# Fitting nanobody side chains to a helix-and-loop site on CbpM

This site on CbpM, a chaperone modulatory protein from Alphaproteobacteria, mixes nonpolar side chains with charged ones across its helices and a neighbouring loop. A binder must cover the nonpolar surface while leaving each charge either a partner or access to water.

Target sequence: MSRHYTVRETLVAVPDLSSGQLDRYIRVGVVRPISSAEGPVFREIDIARLSLLVDLTEGFALDDEALGLVMSLLDQLHGARADMRAMLDAVAQEPAETRARLSRAIHEIRVVVRR

Starting nanobody sequence: QVQLQESGGGLVQPGGSLRLSCAASGFTFSDNWMYWVRQAPEKGLEWVSTILLDPDVIYYKDSVKGRFTVSRDNAKNTLYLQMNSLKPEDAAQYYCAKDGDLDDDDVSGSVEHLYRGQGTQVTVSS

Computed backbone of the complex, before any changes:
Amino acid sequence: MSRHYTVRETLVAVPDLSSGQLDRYIRVGVVRPISSAEGPVFREIDIARLSLLVDLTEGFALDDEALGLVMSLLDQLHGARADMRAMLDAVAQEPAETRARLSRAIHEIRVVVRR
Amino acid sequence: QVQLQESGGGLVQPGGSLRLSCAASGFTFSDNWMYWVRQAPEKGLEWVSTILLDPDVIYYKDSVKGRFTVSRDNAKNTLYLQMNSLKPEDAAQYYCAKDGDLDDDDVSGSVEHLYRGQGTQVTVSS
């Protein structure tokens, strides 16, 4: 199971994150702690997400709506990459002939779509 | 100097209500997440609720959700716990708490490492 981080552990693990910033990110809905028997905790993936949030908000003066939009787009990208990874894992179960045919077909599609 | 003073505990019948208060001083109350924790006799410290800087963002232990309501008044440096529909299992010493300094050695983050007040006793008897 992945490690969980308390609020204190999170602030230590994410350099330059303040409690005020963390509070803002939760309020906006761009990070969501999970409940535990010991209170709200964050997953390891949330630590990486918070690092990105800090970098974004230090580089740009984003209002709450813009921050939500940016993180929504990043979530959609992550979802698409996860779906692609799942499809590649499924293809890896196929015979080599099938894998080669699919690889060629995917390459051809990408060339046509971009042009 | 950080001080947390709980009050409002007492004896109540099952199904009854109590409102606890916590007066805070010696730190910037509005800049701190605040917690309620409790300890029954011969048991470990148990998390009850957390309220963030935004007073509308509150987390509750599942067994108290819907029965307990936390609020904070940043102008008065006061944390509140409204306890309704009290059960015998809620009987405990109740503590108001805050996070300690980030420089502390122990980063495991259990409720035992929170800075707590003296507590106030809640007793539920039939």
């Amino acid at each position: 199971m992945s490690r969980h981080y308390t609020v204190r552990e999170t602030l230590v693990a994410v350099p330059d994150l303040s409690s005020g910033q963390l509070d803002r990110y939760i309020r906006v809905g761009v990070v969501r702690p999970i409940s535990s028997a010991e209170g709200p905790v964050f997953r390891e993936i949330d630590i990486a997400r918070l690092s990105l949030l800090v970098d974004l908000t230090e580089g740009f003066a984003l209002d709450d709506e813009a921050l939500g939009l940016v993180m929504s787009l990043l979530d959609q990208l992550h979802g698409a990459r996860a779906d692609m990874r799942a499809m590649l894992d499924a293809v890896a179960q196929e015979p080599a002939e099938t894998r080669a045919r699919l690889s060629r077909a995917i390459h051809e599609i990408r060339v046509v779509v971009r042009r | 100097q950080v001080q947390l003073q709980e009050s409002g505990g007492g004896l109540v019948q099952p199904g009854g209500s109590l409102r606890l208060s916590c007066a805070a001083s010696g730190f910037t109350f509005s800049d701190n997440w605040m917690y309620w924790v409790r300890q029954a006799p011969e048991k470990g410290l148990e998390w009850v609720s957390t309220i963030l800087l935004d007073p509308d963002v509150i987390y509750y232990k599942d067994s108290v959700k819907g029965r307990f309501t936390v609020s904070r008044d940043n102008a008065k440096n006061t944390l509140y716990l409204q306890m309704n529909s009290l059960k015998p299992e809620d009987a405990a010493q109740y503590y108001c708490a805050k996070d300690g300094d980030l420089d502390d050695d122990d980063v495991s983050g259990s409720v035992e490492h929170l800075y707590r007040g003296q507590g106030t006793q809640v007793t539920v008897s039939s």

All structures and outcomes here come from computation, with no affinity measured. Numbering runs sequentially along each chain and follows no antibody scheme.

At the start, binder Trp33 in CDR1 rests on target Val7, Leu22 and Ile26. CDR2 meets the target helix around Asp23 and, with framework Trp47, the target loop around Pro40. CDR3 reaches target Arg8 and Leu11. Each step changes the binder and is ranked against the reference, the best design so far.

## Valine in place of Asp103, glutamine in place of Asp106

For this binder, these CDR3 changes are predicted to be binding-neutral. Both aspartates only graze target Arg8. Glutamine does likewise and valine finds no steady partner, so neither charge appears to contribute much. The reference stays.

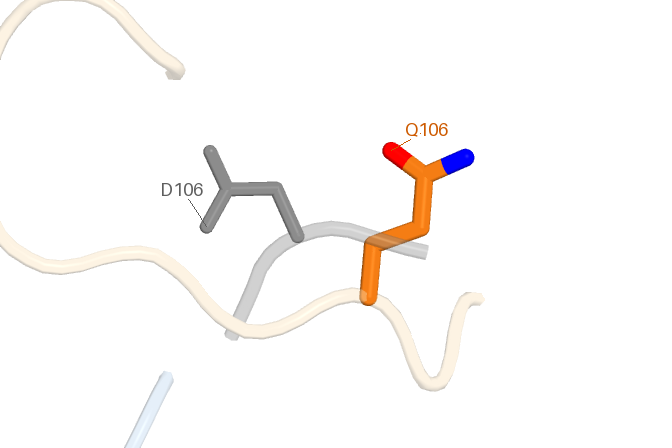
Glutamine (orange) in place of Asp106 (gray, overlaid on the new pose), with no target residue, elsewhere blue, near enough to draw. Dashes in these pictures mark polar contacts in a single prediction; the text follows the consensus of the predictions, so the two can differ.

## Tyrosine in place of Asp54, tryptophan in place of Asp104

The binder bearing this pair is predicted to stick far worse than the reference. Asp54 hydrogen-bonds through its backbone to target Asp23 and lies against target Arg27, while Asp104 forms a salt bridge with target Arg8. Losing that bridge may matter, but the variant cannot be placed reliably, leaving the cause open.

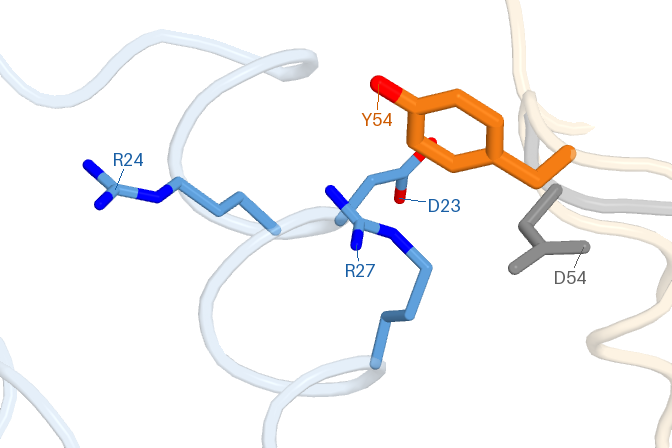
Tyrosine in place of Asp54, with target Asp23, Arg24 and Arg27.

## Asparagine in place of Val107

The prediction marks this change as affinity-neutral. Valine brushes target Glu9, whereas asparagine settles against it, and binder Leu102 gains contact with target Arg8. An amide is a reasonable neighbour for a carboxylate, but the added contact brings no evident benefit and is not kept.

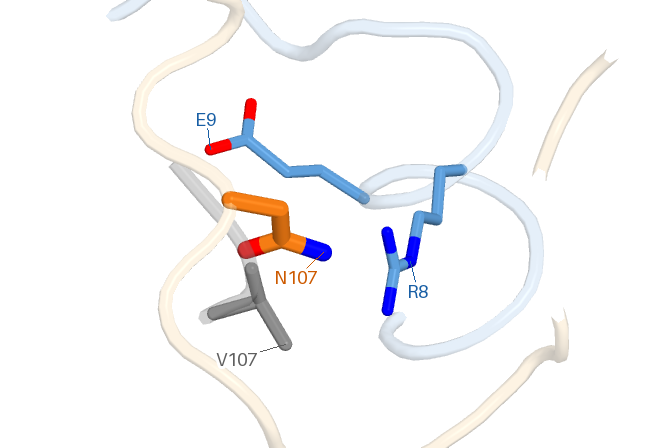
Asparagine in place of Val107, with target Arg8 and Glu9.

## Aspartate in place of Gly100, tyrosine in place of Asp104

In the computational screen, these changes are predicted to weaken binding. Both original residues engage target Arg8, Gly100 through its backbone and Asp104 through its charge. The variant has no dependable pose, and the new acid apparently fails to make up for the one removed.

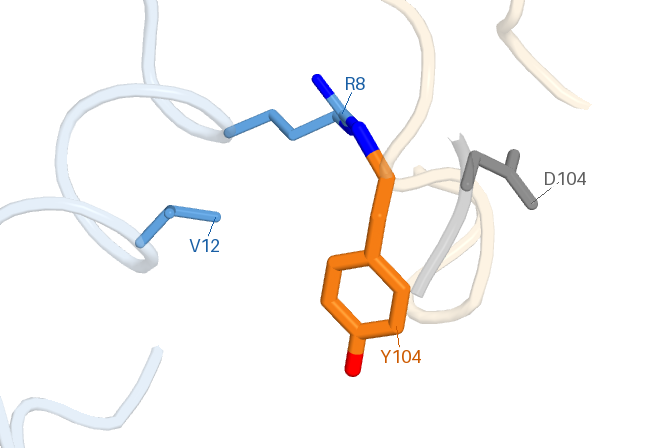
Tyrosine in place of Asp104, with target Arg8 and Val12.

## Leucine in place of Trp33

Predicted binding with leucine here worsens sharply. Tryptophan spans target Val7, Leu22 and Ile26, and without it no convincing pose emerges. Leucine is also hydrophobic, but probably too small to cover the same patch as the broad indole ring.

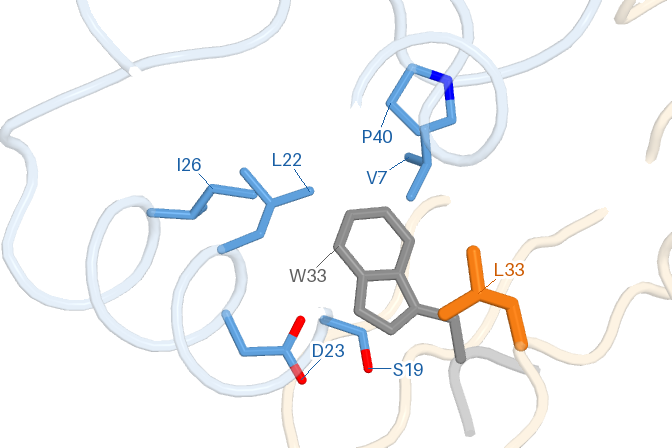
Leucine in place of Trp33, with target residues including Val7, Leu22 and Ile26.

## Alanine in place of Leu52

For this binder, alanine at this CDR2 position is expected to help binding. Leucine presses on target Asp23 and Ile26, while alanine hardly reaches Asp23. Binder Leu53 now meets target Ser19, and binder Asp99 meets target Arg8.

Removing bulk may let the neighbours sit closer, even though binder Asp54 approaches the like charge of target Asp23. This variant becomes the reference.

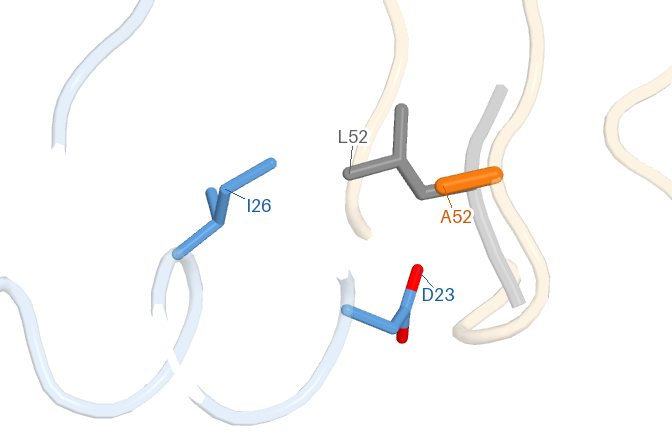
Alanine in place of Leu52, with target Asp23 and Ile26.

## Leucine in place of Gly100, isoleucine in place of Val111

The binder bearing these CDR3 changes is modelled as sticking better than the reference. Leu100 keeps the backbone hydrogen bond to target Arg8 and adds packing against it. Ile111 rests on target Glu38, which valine only skims, and binder Trp33 gains a hydrogen bond to target Asp23.

Charged side chains have nonpolar stems, which may explain why larger aliphatic neighbours suit them. Neither change can be credited alone, and both enter the reference.

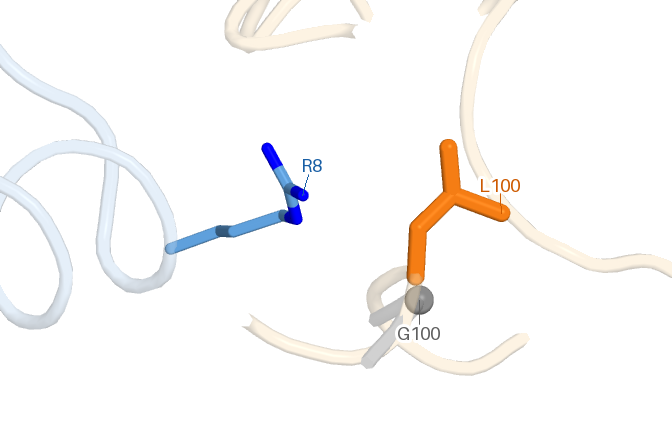
Leucine in place of Gly100, with target Arg8.

## Tryptophan in place of Asp104

The computed verdict on this change is affinity-reducing. In the current reference, Asp104 only grazes target Arg8, and tryptophan makes no lasting contact at all. Binder Trp33 loses its hydrogen bond to target Asp23, and binder Leu100 its packing on target Arg8. The bulky ring, or the missing charge, may unsettle the loop. Aspartate stays.

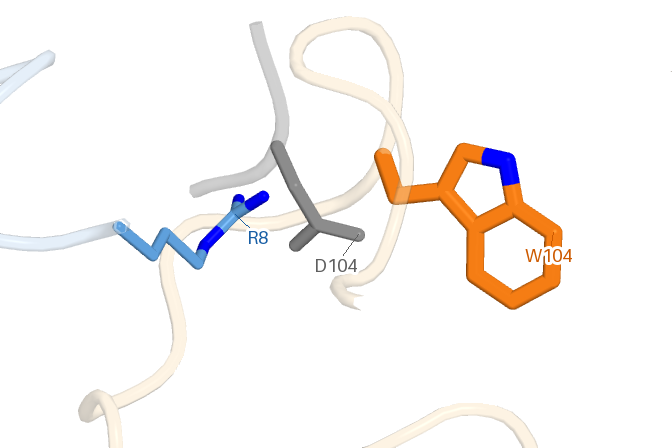
Tryptophan in place of Asp104, with target Arg8.

## Leucine in place of Asp106

In the screen, this change is predicted to leave binding unchanged. Position 106 now hydrogen-bonds to target Arg8 through its backbone, which leucine does too. Binder Val107 gains a backbone bond to the same arginine while binder Trp33 loses its bond to target Asp23, possibly an even trade. The reference stands.

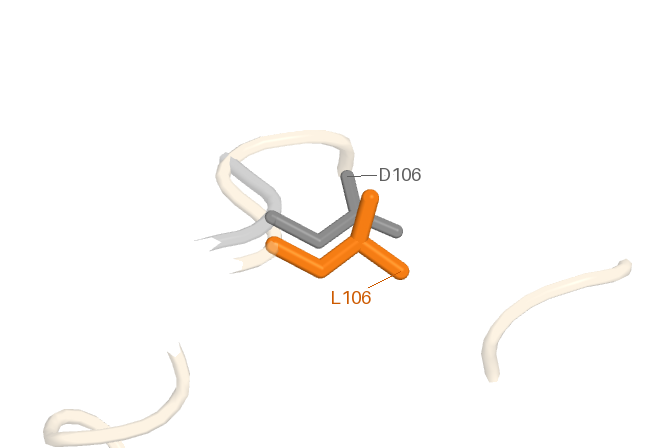
Leucine in place of Asp106, with no target residue near enough to draw.

## Asparagine in place of Asp106

Modelled binding with asparagine holds. The backbone bond to target Arg8 survives, and binder Val107 again adds its own. Since acid, amide and hydrocarbon fare alike here, the side chain seems to matter little. The change is not carried forward.

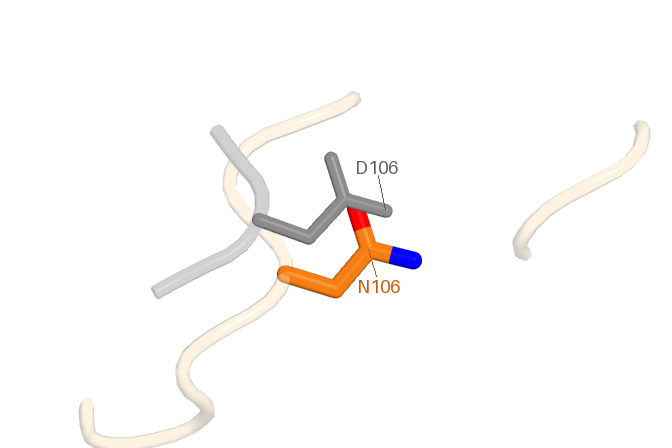
Asparagine in place of Asp106, with no target residue within drawing range.

## Isoleucine in place of Ala52, glutamate in place of Asp99

For this binder, the pair is predicted to hinder binding. Isoleucine restores contact with target Asp23 and Ile26, while glutamate trades aspartate's packing on target Arg8 for glancing contact with Arg8 and Val7.

Some contacts appear elsewhere, but binder Leu53, Leu100 and Leu102 lose their packing on target Ser19, Arg8 and Leu11, respectively. Either larger side chain could be shifting the fit, and neither is kept.

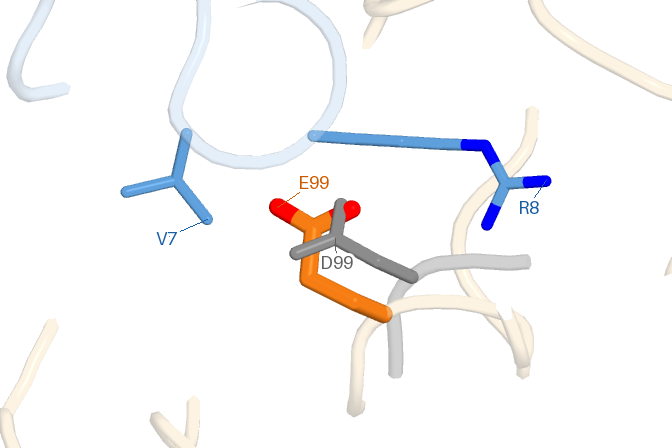
Glutamate in place of Asp99, with target Val7 and Arg8.

## Methionine in place of Leu114

The binder bearing methionine here is expected to stick better than the reference. Neither side chain touches the target steadily, so the contacts do not explain the gain. Met114, in CDR3, joins the reference.

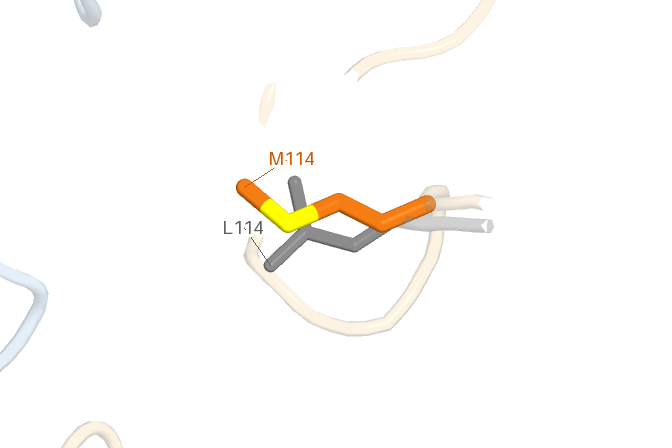
Methionine in place of Leu114, with no target residue close enough to show.

## Valine in place of Trp33

The prediction classes this change as strongly affinity-reducing. Tryptophan covers target Val7, Leu22 and Ile26 and hydrogen-bonds to target Asp23, whereas the valine variant has no trustworthy pose. As with leucine, hydrophobicity alone seems insufficient without the ring's breadth.

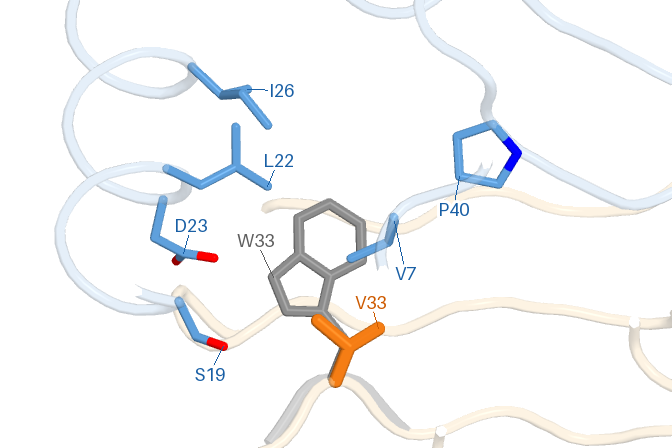
Valine in place of Trp33, overlaid on the earlier pose, with target residues including Val7, Leu22, Asp23 and Ile26.

## Isoleucine in place of Thr50, methionine in place of Tyr59

In the screen, these CDR2 changes are predicted to weaken binding greatly. Position 50 still touches target Pro40, and position 59 still touches target Pro33 and Pro40. Binder Trp33 and Trp47 gain hydrogen bonds to the target backbone, while binder Gly109 loses its bond to target Glu9.

Aromatic rings stack well on proline, so methionine may be a poorer partner, but this step cannot separate the changes. Both are dropped.

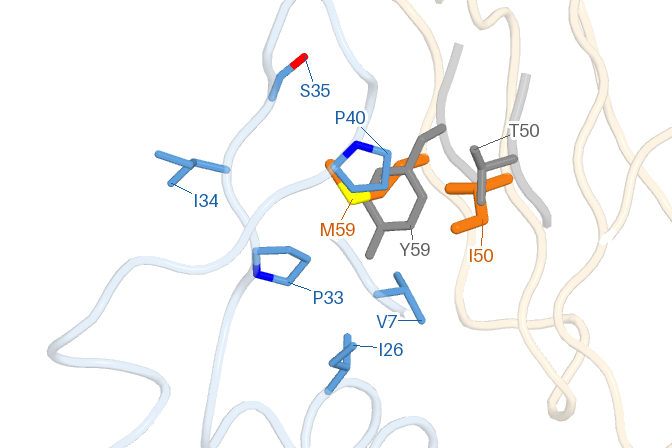
Methionine in place of Tyr59 and isoleucine in place of Thr50, with target residues including Pro33 and Pro40.

## Isoleucine in place of Thr50

Computed binding with isoleucine alone worsens greatly. Like threonine it touches target Pro40, but binder Trp47 loses its packing there. New contacts, from Trp47 to the backbone of target Ala37 and from binder Val57 to target Arg27, do not compensate.

Isoleucine may be too bulky here, or threonine's hydroxyl may matter. This change could suffice to explain the previous step, leaving the effect of Met59 unknown.

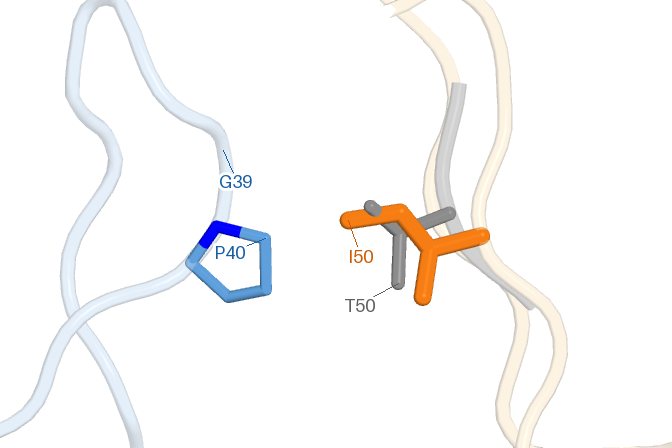
Isoleucine in place of Thr50, with target Gly39 and Pro40.

## Tyrosine in place of Asp54, arginine in place of Ser110

For this binder, the pair is computed to be binding-neutral. Tyrosine keeps the backbone bond to target Asp23 and removes the like-charge pairing, while arginine, like serine, merely brushes target Glu38. Binder Ala52 and Leu53 gain packing on the target helix, but binder Trp47 loses target Pro40. These effects may cancel, and the reference stays.

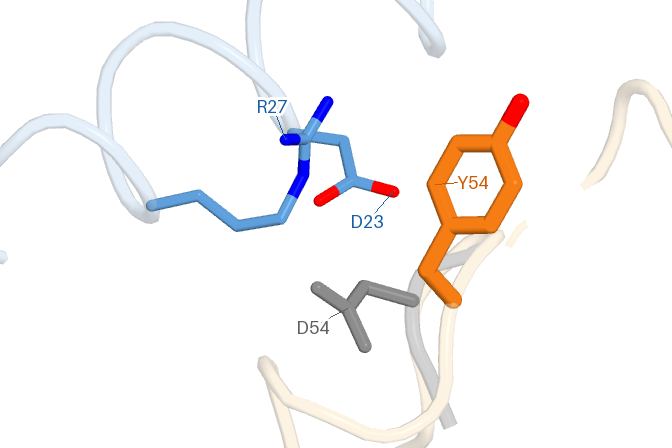
Tyrosine in place of Asp54, with target Asp23 and Arg27.

## Tryptophan in place of both Leu100 and Asp104

The binder bearing both tryptophans is predicted to stick far worse than the reference. Trp100 retains leucine's backbone bond and packing with target Arg8, while Trp104 gives up aspartate's faint contact with it. Trp104 is already unfavorable alone, but these contacts do not explain the larger loss.

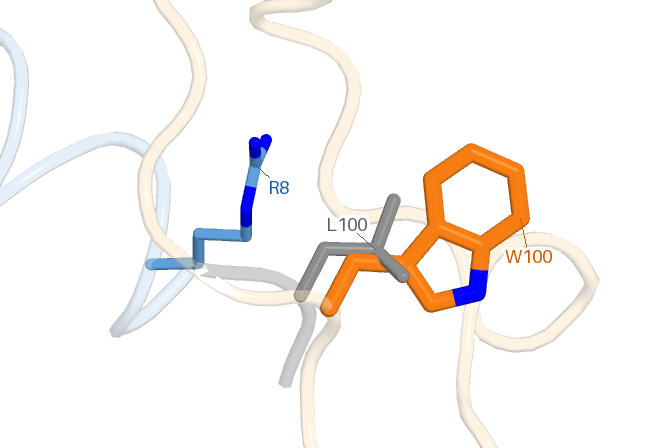
Tryptophan in place of Leu100, with target Arg8.

## The final design and what the target favors

The best design carries alanine in place of Leu52, leucine in place of Gly100, isoleucine in place of Val111 and methionine in place of Leu114. Its predicted binding is far better than that of the start, and its interface is modelled with moderate confidence.

Final nanobody sequence: QVQLQESGGGLVQPGGSLRLSCAASGFTFSDNWMYWVRQAPEKGLEWVSTIALDPDVIYYKDSVKGRFTVSRDNAKNTLYLQMNSLKPEDAAQYYCAKDLDLDDDDVSGSIEHMYRGQGTQVTVSS

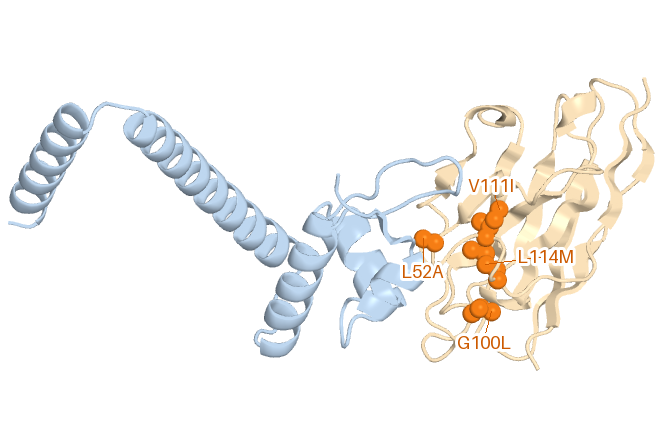
The final complex, with the target pale blue, the binder pale orange and side chains that differ from the start as orange spheres.

The predictions favor tryptophan at binder position 33, covering target Val7, Leu22 and Ile26 and hydrogen-bonding to target Asp23. Nearby they favor a small residue at 52, with the backbones of binder Leu53 and Asp54 also engaging that aspartate. Around target Pro40, they prefer threonine to isoleucine at binder position 50, alongside the aromatic Trp47 and Tyr59, neither of which is tested alone.

In CDR3, the favored arrangement surrounds target Arg8 with backbone hydrogen bonds from binder positions 100 and 101 and packing from Asp99 and Leu100. Binder Leu102 covers target Leu11 and Val12, and the backbone of binder Gly109 bonds to target Glu9. Leu100 and Ile111 are supported as a pair, and Met114 is favored without a visible contact. Binder positions 103, 106 and 107 tolerate the replacements tried, as do 54 and 110 when changed together.

The predictions argue against smaller aliphatic residues at 33, isoleucine at 50, renewed bulk at 52 and aromatic rings in place of Asp104, though some of that evidence comes from paired changes. At this site, added bulk appears useful only where it leaves the neighbouring contacts intact.